Engineer: The target is an aldehyde-activating protein from Pseudomonadota: MLFSLLCYCVDCQKASGTGHVPIMGVARSGFTVDGPAVMSTVTGGSGLRAIRNFCANCHSVLFGTPEAAPDFVTIYAGSLDDRHLFTPEKAQFTRTRQAWDTLPAGLPAYQEAAP

The starting antibody Fv is: VH: QVQLPESGPRLVKPSETLSLTCSVSGESVSNPAYSWTWIRQHPGKGLEWIGNIYPRFGAFYSPSLKTRLTISIDTSKNQFYLRLNSATAADTAVYYCARRGRANPSDPRIHWSIDVWGQGTTVTVSS VL: DIVMTQSPLSLPVTPGEPASISCRSSQSLVDFLGNNLLDWYLQKPGQSPQLLIYLASNRFSGVPDRFSGSGSGTYFTLKISRVEAEDVGVYYCMQSIDFPFTFGQGTKVEIK

This is the structural model for those sequences.
Amino acid sequence: MLFSLLCYCVDCQKASGTGHVPIMGVARSGFTVDGPAVMSTVTGGSGLRAIRNFCANCHSVLFGTPEAAPDFVTIYAGSLDDRHLFTPEKAQFTRTRQAWDTLPAGLPAYQEAAP
Amino acid sequence: QVQLPESGPRLVKPSETLSLTCSVSGESVSNPAYSWTWIRQHPGKGLEWIGNIYPRFGAFYSPSLKTRLTISIDTSKNQFYLRLNSATAADTAVYYCARRGRANPSDPRIHWSIDVWGQGTTVTVSS
Amino acid sequence: DIVMTQSPLSLPVTPGEPASISCRSSQSLVDFLGNNLLDWYLQKPGQSPQLLIYLASNRFSGVPDRFSGSGSGTYFTLKISRVEAEDVGVYYCMQSIDFPFTFGQGTKVEIK
Repeated sequence: MLFSLLCYCVDCQKASGTGHVPIMGVARSGFTVDGPAVMSTVTGGSGLRAIRNFCANCHSVLFGTPEAAPDFVTIYAGSLDDRHLFTPEKAQFTRTRQAWDTLPAGLPAYQEAAP
Repeated sequence: QVQLPESGPRLVKPSETLSLTCSVSGESVSNPAYSWTWIRQHPGKGLEWIGNIYPRFGAFYSPSLKTRLTISIDTSKNQFYLRLNSATAADTAVYYCARRGRANPSDPRIHWSIDVWGQGTTVTVSS
Repeated sequence: DIVMTQSPLSLPVTPGEPASISCRSSQSLVDFLGNNLLDWYLQKPGQSPQLLIYLASNRFSGVPDRFSGSGSGTYFTLKISRVEAEDVGVYYCMQSIDFPFTFGQGTKVEIK
């Protein structure tokens, strides 16, 4: 696992239907895909493509392969088999956080991309 | 056309901080199509990747240097930086800044390579 | 860490003759899309490195067609069909499938 974070950007809000998305980043060497996934391409705020992969059955978002960082695969934490293993280290794009979606106390938070 | 000159002190005393600047021209350091890399080469030795910074995903470091190393971006100056604390003689090397990006933008396979390199700057850590 | 092992480490050549450099990785460099995440670089004497081959087999812009890359998984080869004097220098393979990114030790190509 390379990073774990909560993303409050508008694109993540729309993709999840919630106020933020818990995301885990991994290297390509540690990632495989089993079973059916449906690909959808979204142009993000940078103008670059972000490819999101959905479960063919329940349509939940499973993982992404962003053009802006092809060294990583971004896994949406709700798709993990063992979901309690996710422990966010930081929050990013809090500039667009909705007031009704409270940030966890004590979590480093960044208005834009986290360092 | 893109240029990446490195600058900073050529001599650093042991235990002090090695600090280098990469001044980027011809491209924005905040452009998410690219990431920015530091690589070093010890005298008579091969290349060593030491860290990379992604404008949207932060910095990632070689495990051997992680506890002493910081890489950062200053968008207003269009520069990125290397800061290596507690320098020792083993840190003596030529340091390169570099850019990672798509080697061929027309290739549908999305993969970044080191497509632009700075000229390199020699840093000696000695009394 | 993925260890990248090059052979030979020193390669004296006669101009006009072919040259071949191998690179072996301690783990597969194939990602979930089937791409081999291996690049080749050349560092000419007194110069910074420059990209030659990306994704194991694709020439970077401006690289002469006498350079070719091949291989998959854990074993890769860079070939020069006819070595020219300007091809002297140290050749490095590099993997980018996992952090830290790692280079081979380098292969020094020089004229006999």

Every structure and outcome here comes from computational prediction rather than measurement.

Numbering each chain sequentially, suppose someone changes heavy R to K at position 100. Is that an upgrade for binding?

Analyst: No, the prediction is more of a wash. Lysine keeps this CDR-H3 position's salt bridge to target D71, so either positive side chain seems to serve. The starting design remains our template.

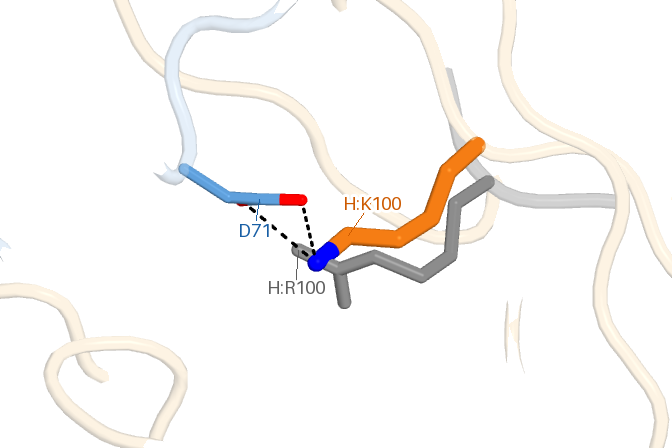
Heavy R to K at position 100 beside target D71, with the old side chain gray, the new one orange and target residues blue. These views use one predicted model apiece and draw its polar contacts as dashes; some don't hold up in repeat predictions, and the text doesn't count them.

Engineer: Would light F to W at position 32, with light L to A at position 33, be worth keeping?

Analyst: Not especially; predicted binding barely changes. In CDR-L1, W32 still covers target F31, V33, F63 and T65, though it loses V73. Light L33 only grazes target R28, so alanine has little to give up. The template stays.

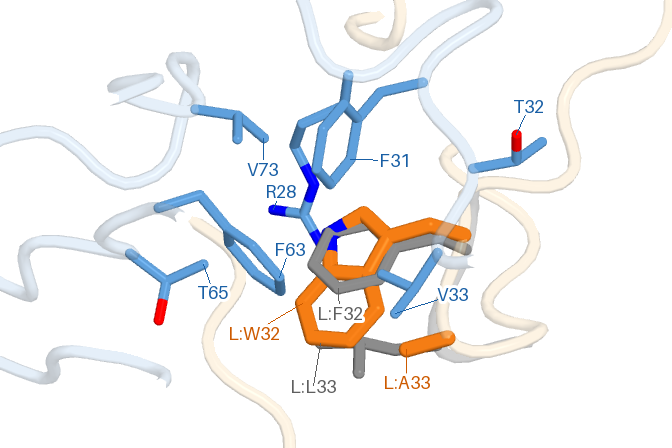
Light F to W at position 32 and L to A at position 33, with target R28, F31, V33, F63, T65 and V73.

Engineer: After heavy Y to V at position 54 and heavy R to Y at position 100, how well does it bind?

Analyst: Far less well, by prediction. In the template, heavy Y54 of CDR-H2 lies against target A69, D71 and F72 and hydrogen bonds to D71, which also pairs with heavy R100. The mutant cannot be placed reliably, so its contacts are unknown. Removing both polar partners of that aspartate is a plausible cause.

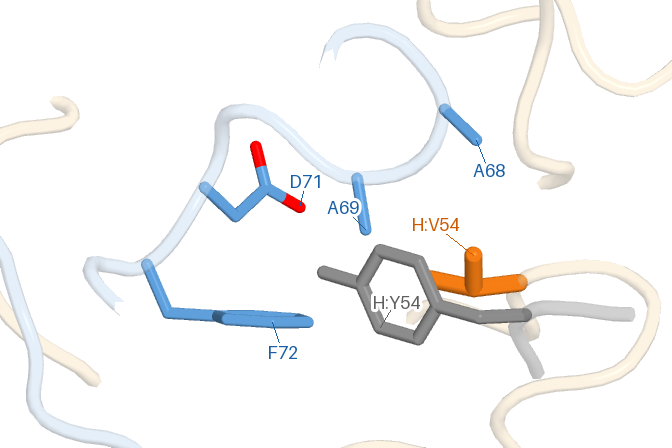
Heavy Y to V at position 54, with target A68, A69, D71 and F72.

Engineer: Is heavy I to F at position 110, with light L to G at position 33, predicted to strengthen or weaken binding?

Analyst: Neither; predicted binding stays about the same. In CDR-H3, I110 rests on target P70, whereas phenylalanine reaches target R49, I51, P66 and E67 and makes a backbone hydrogen bond to R28. Light G33 has no stable contact, and heavy F60 loses target F3. The wider reach brings no net gain, so neither mutation is kept.

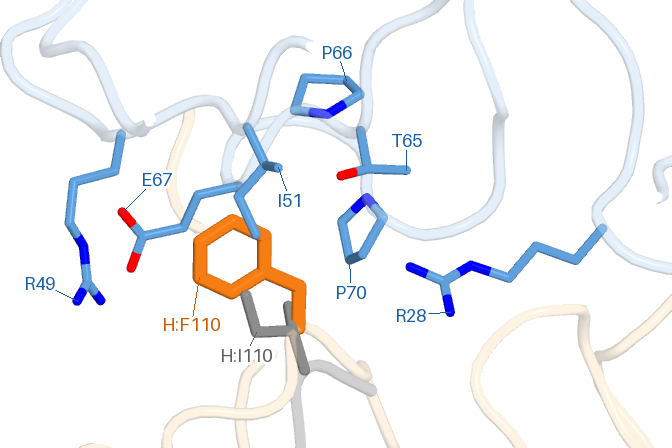
Heavy I to F at position 110, with target R28, R49, I51, P66, E67 and P70.

Engineer: Suppose heavy I to F at position 110 comes with heavy F to Y at position 60 instead. Is that an upgrade?

Analyst: Yes, a predicted upgrade, and this mutant becomes the template. Heavy F110 spreads across target R49, A50, I51, P66 and E67. In CDR-H2, Y60 keeps target L2 and F72 but loses F3. The broader packing may help, but the previous mutant also has heavy F110 without gaining, so the credit belongs to the pair.

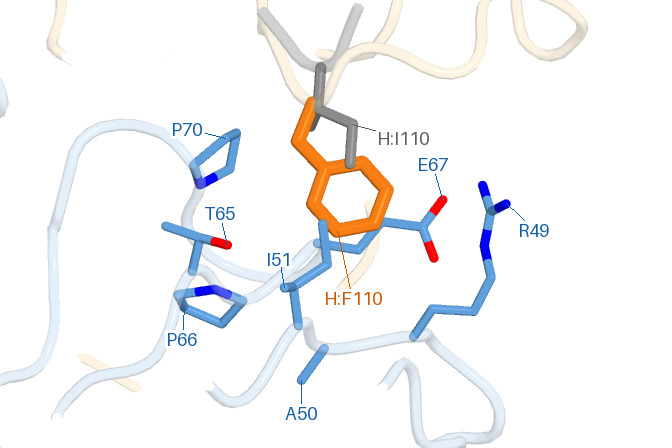
Heavy I to F at position 110, with target R49, A50, I51, P66, E67 and P70.

Engineer: Would heavy F to V at position 110 be worth adopting?

Analyst: Not especially; modelled binding hardly moves. Valine gives up the broad patch for just target E67 and P70, which suggests a smaller hydrophobic side chain is enough. The template keeps phenylalanine.

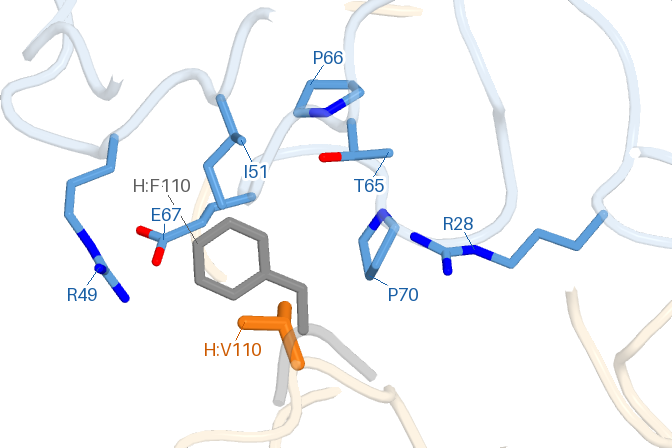
Heavy F to V at position 110, with target R49, I51, P66, E67 and P70.

Engineer: How well does it bind after light S to T at position 96 and light D to N at position 98?

Analyst: About as well as before, in the prediction. In CDR-L3, position 96 only brushes target D71 either way. Light N98 stays against target S29 but lacks the aspartate's hydrogen bond, which therefore looks dispensable. Neither is carried forward.

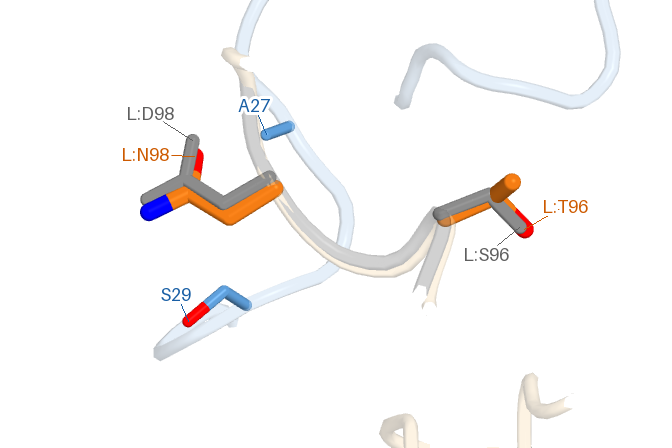
Light D to N at position 98 and S to T at position 96, with target A27 and S29.

Engineer: Does light S to D at position 96 strengthen or weaken predicted binding?

Analyst: Neither; it stays about level, and the template stands. The mutation puts a negative charge near target D71, but this position may be too peripheral for the repulsion to matter.

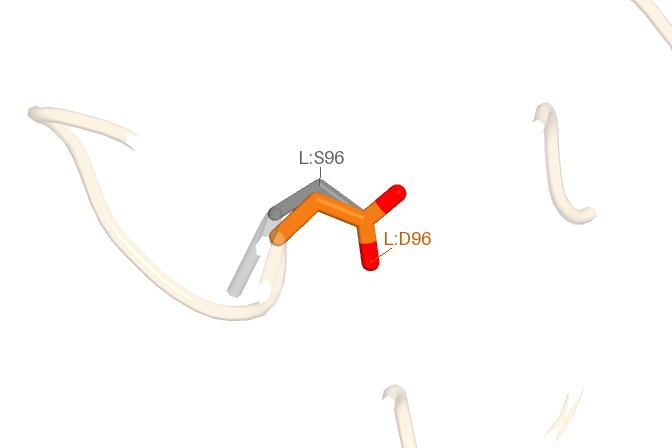
Light S to D at position 96, with no target residue close enough to draw.

Engineer: Suppose someone changes heavy W to F at position 112. An upgrade?

Analyst: Yes, a computed upgrade, and it joins the template. The smaller CDR-H3 ring keeps target A68 and P70 and releases A69, while heavy F57 gains target P66. Tryptophan may be bulkier than this target loop comfortably accommodates.

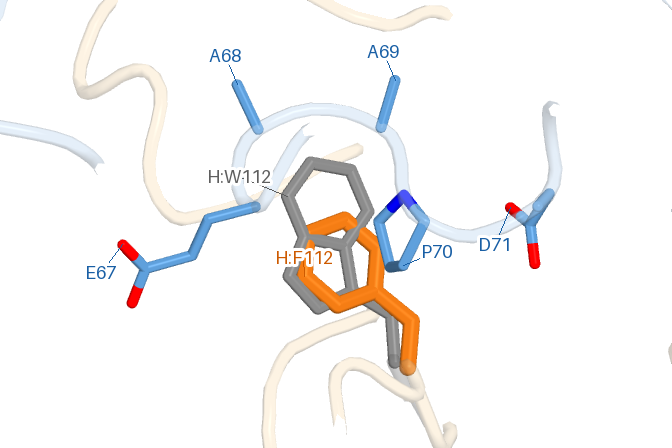
Heavy W to F at position 112, with target E67, A68, A69, P70 and D71.

Engineer: Would heavy F to T at position 112, with light L to E at position 33, be worth keeping?

Analyst: Yes, predicted binding improves, and both enter the template. Light E33 turns a glancing contact with target R28 into a salt bridge. Heavy T112 gives up the ring's packing and only skims target P70 and D71, while heavy F57 gains target A68 and heavy Y60 regains target F3. The charge pair, the reduced bulk or both could be responsible.

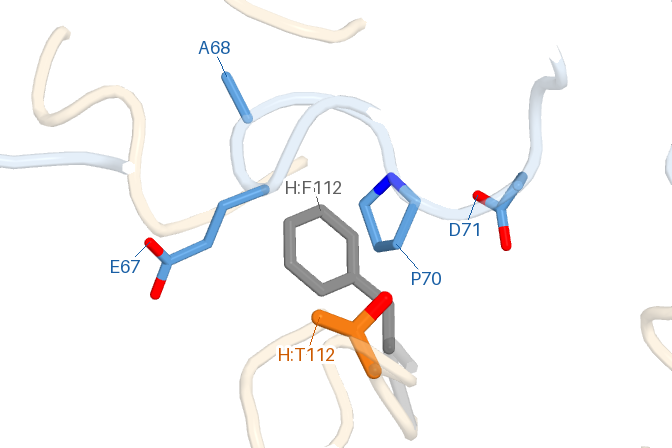
Heavy F to T at position 112, with target E67, A68, P70 and D71.

Engineer: After heavy R to E at position 102, how well does it bind?

Analyst: It is expected to bind far less well. In CDR-H3, R102 forms a salt bridge with target E67 despite sitting near target R49. Glutamate loses that bridge and finds no lasting partner, not even the arginine. The attraction to target E67 apparently outweighs the nearby like charge.

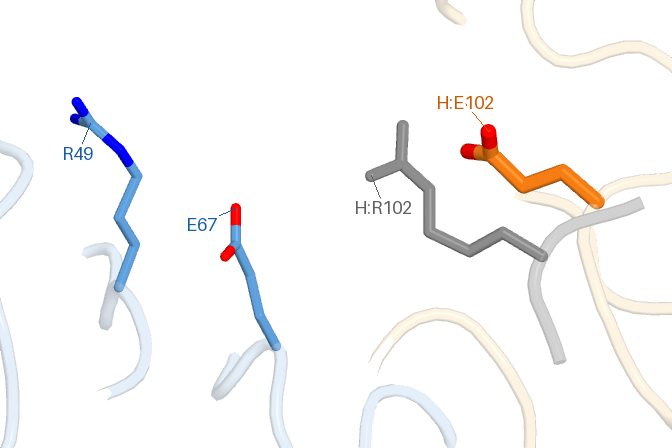
Heavy R to E at position 102, with target R49 and E67.

Engineer: Is heavy F to M at position 57, with light E to L at position 33, predicted to strengthen or weaken binding?

Analyst: Predicted to weaken it greatly. In CDR-H2, methionine keeps target F3 and adds F72 but loses P66, A68 and A69. Nearby heavy Y54 and Y60 also shed contacts, and light L33 forfeits the salt bridge to target R28. Either mutation could account for the drop.

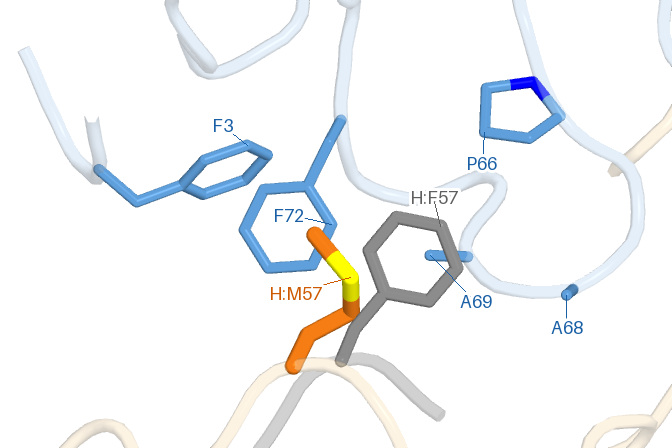
Heavy F to M at position 57, with target F3, P66, A68, A69 and F72.

Engineer: Suppose we take heavy T to R at position 112 and light I to Y at position 97. Is that an upgrade?

Analyst: No, a large predicted downgrade. Heavy R112 meets target P70 and hydrogen bonds to the backbone of E67 and A68. In CDR-L3, Y97 keeps target S29 and bonds to the G30 backbone, but loses isoleucine's packing and backbone hydrogen bond with target R28. That loss, or the added bulk at either site, may outweigh the new bonds.

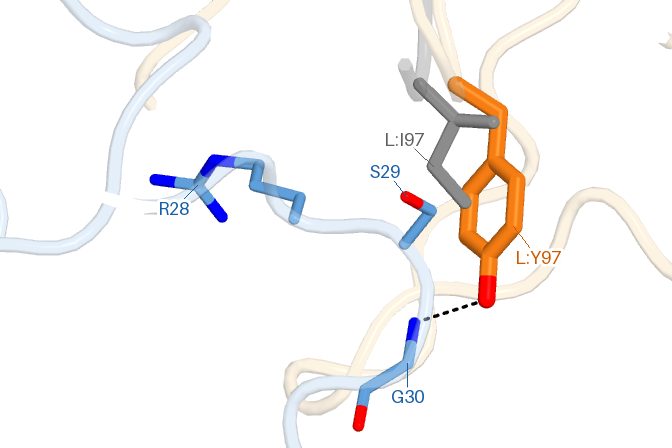
Light I to Y at position 97, with target R28, S29 and G30.

Engineer: Would light D to L at position 31 and light F to P at position 32 be worth adopting?

Analyst: No, modelled binding declines sharply. Light L31 still touches target R28 but cannot form the salt bridge. Light P32 leaves the largely hydrophobic patch of target F31, V33, F63, T65 and V73, and proline may also reshape CDR-L1. The two effects cannot be separated here.

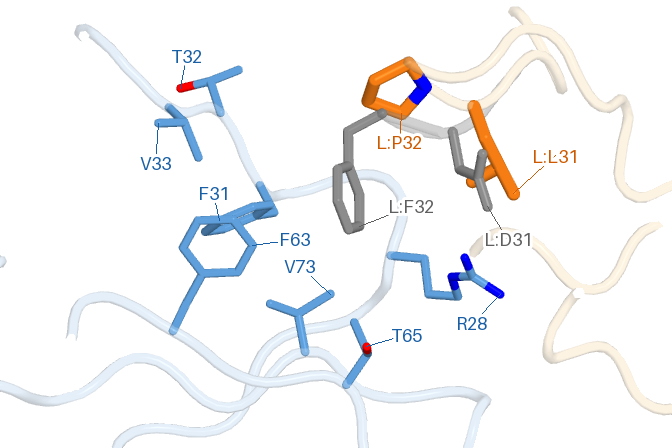
Light F to P at position 32 and D to L at position 31, with target R28, F31, V33, F63, T65 and V73.

Engineer: How well does it bind after heavy F to Y at position 57?

Analyst: About as well as before, by prediction. Both rings contact target F3, P66, A68 and A69, and the hydroxyl seems to add nothing. The template is unchanged.

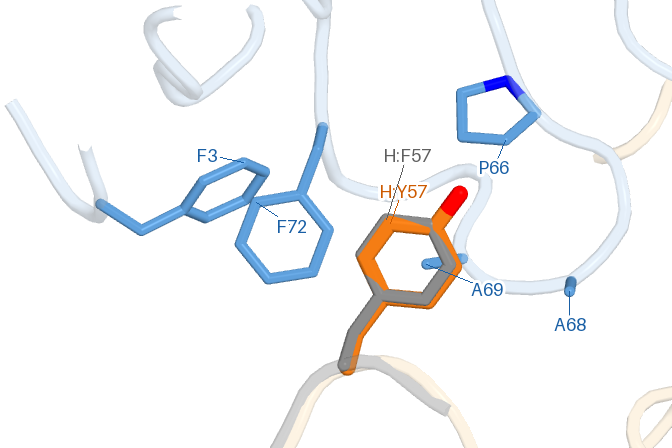
Heavy F to Y at position 57, with target F3, P66, A68, A69 and F72.

Engineer: Is heavy F to H at position 110 predicted to strengthen or weaken binding?

Analyst: Predicted to weaken it. Histidine leaves target R49, I51, P66, E67 and P70 for R28, and heavy R102 loses its bridge to target E67. Since valine is tolerated, polarity is a likelier problem than size.

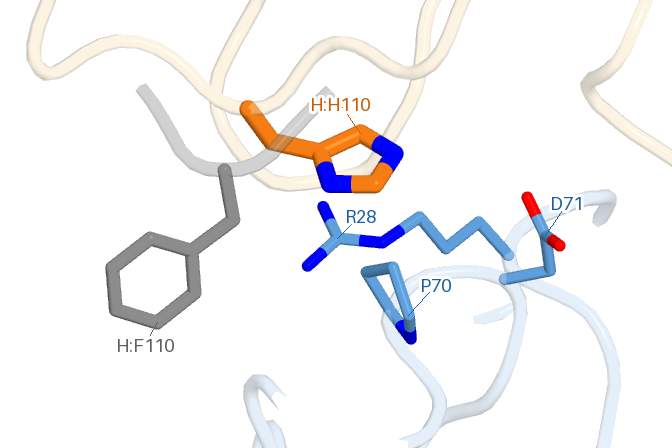
Heavy F to H at position 110, with the old binder laid onto the new pose and target R28, P70 and D71.

Engineer: Which design comes out best overall?

Analyst: The template carrying heavy Y60, F110 and T112 and light E33. It is predicted to bind far better than the start, with moderate confidence in the modelled interface: VH: QVQLPESGPRLVKPSETLSLTCSVSGESVSNPAYSWTWIRQHPGKGLEWIGNIYPRFGAYYSPSLKTRLTISIDTSKNQFYLRLNSATAADTAVYYCARRGRANPSDPRFHTSIDVWGQGTTVTVSS VL: DIVMTQSPLSLPVTPGEPASISCRSSQSLVDFEGNNLLDWYLQKPGQSPQLLIYLASNRFSGVPDRFSGSGSGTYFTLKISRVEAEDVGVYYCMQSIDFPFTFGQGTKVEIK

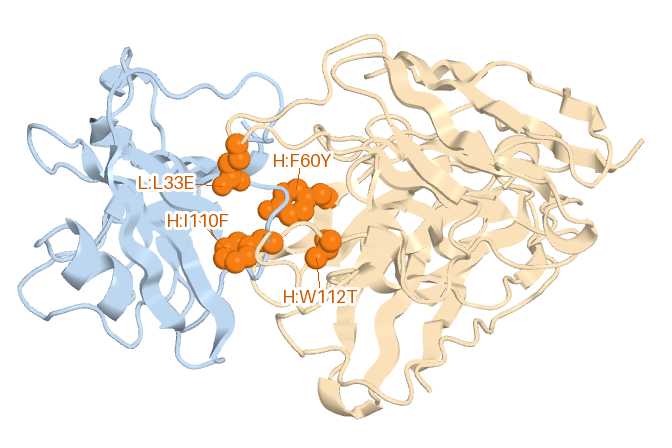
The whole final complex, target pale blue and binder pale orange, with side chains that differ from the start as orange spheres.

Engineer: What does this target want from a binder?

Analyst: The predictions favor matched charges: heavy R102 for target E67, arginine or lysine at heavy 100 plus the heavy Y54 hydrogen bond for target D71, and acidic light 31 and 33 for target R28. Of these, only heavy R102 is shown to matter by a single mutation.

They also favor aromatic rings at heavy 57 and 60 against target L2, F3, F72 and the loop around A68, another at light 32 on the patch around target F31, and light I97 beside target R28 and S29. Heavy 110 does best hydrophobic, and heavy 112 smaller than tryptophan.

They argue against glutamate at heavy 102 and histidine at heavy 110. From paired mutations, they also warn against stripping target D71 of its polar partners, losing an aromatic contact along with a bridge to target R28, and combining bulky replacements at heavy 112 and light 97.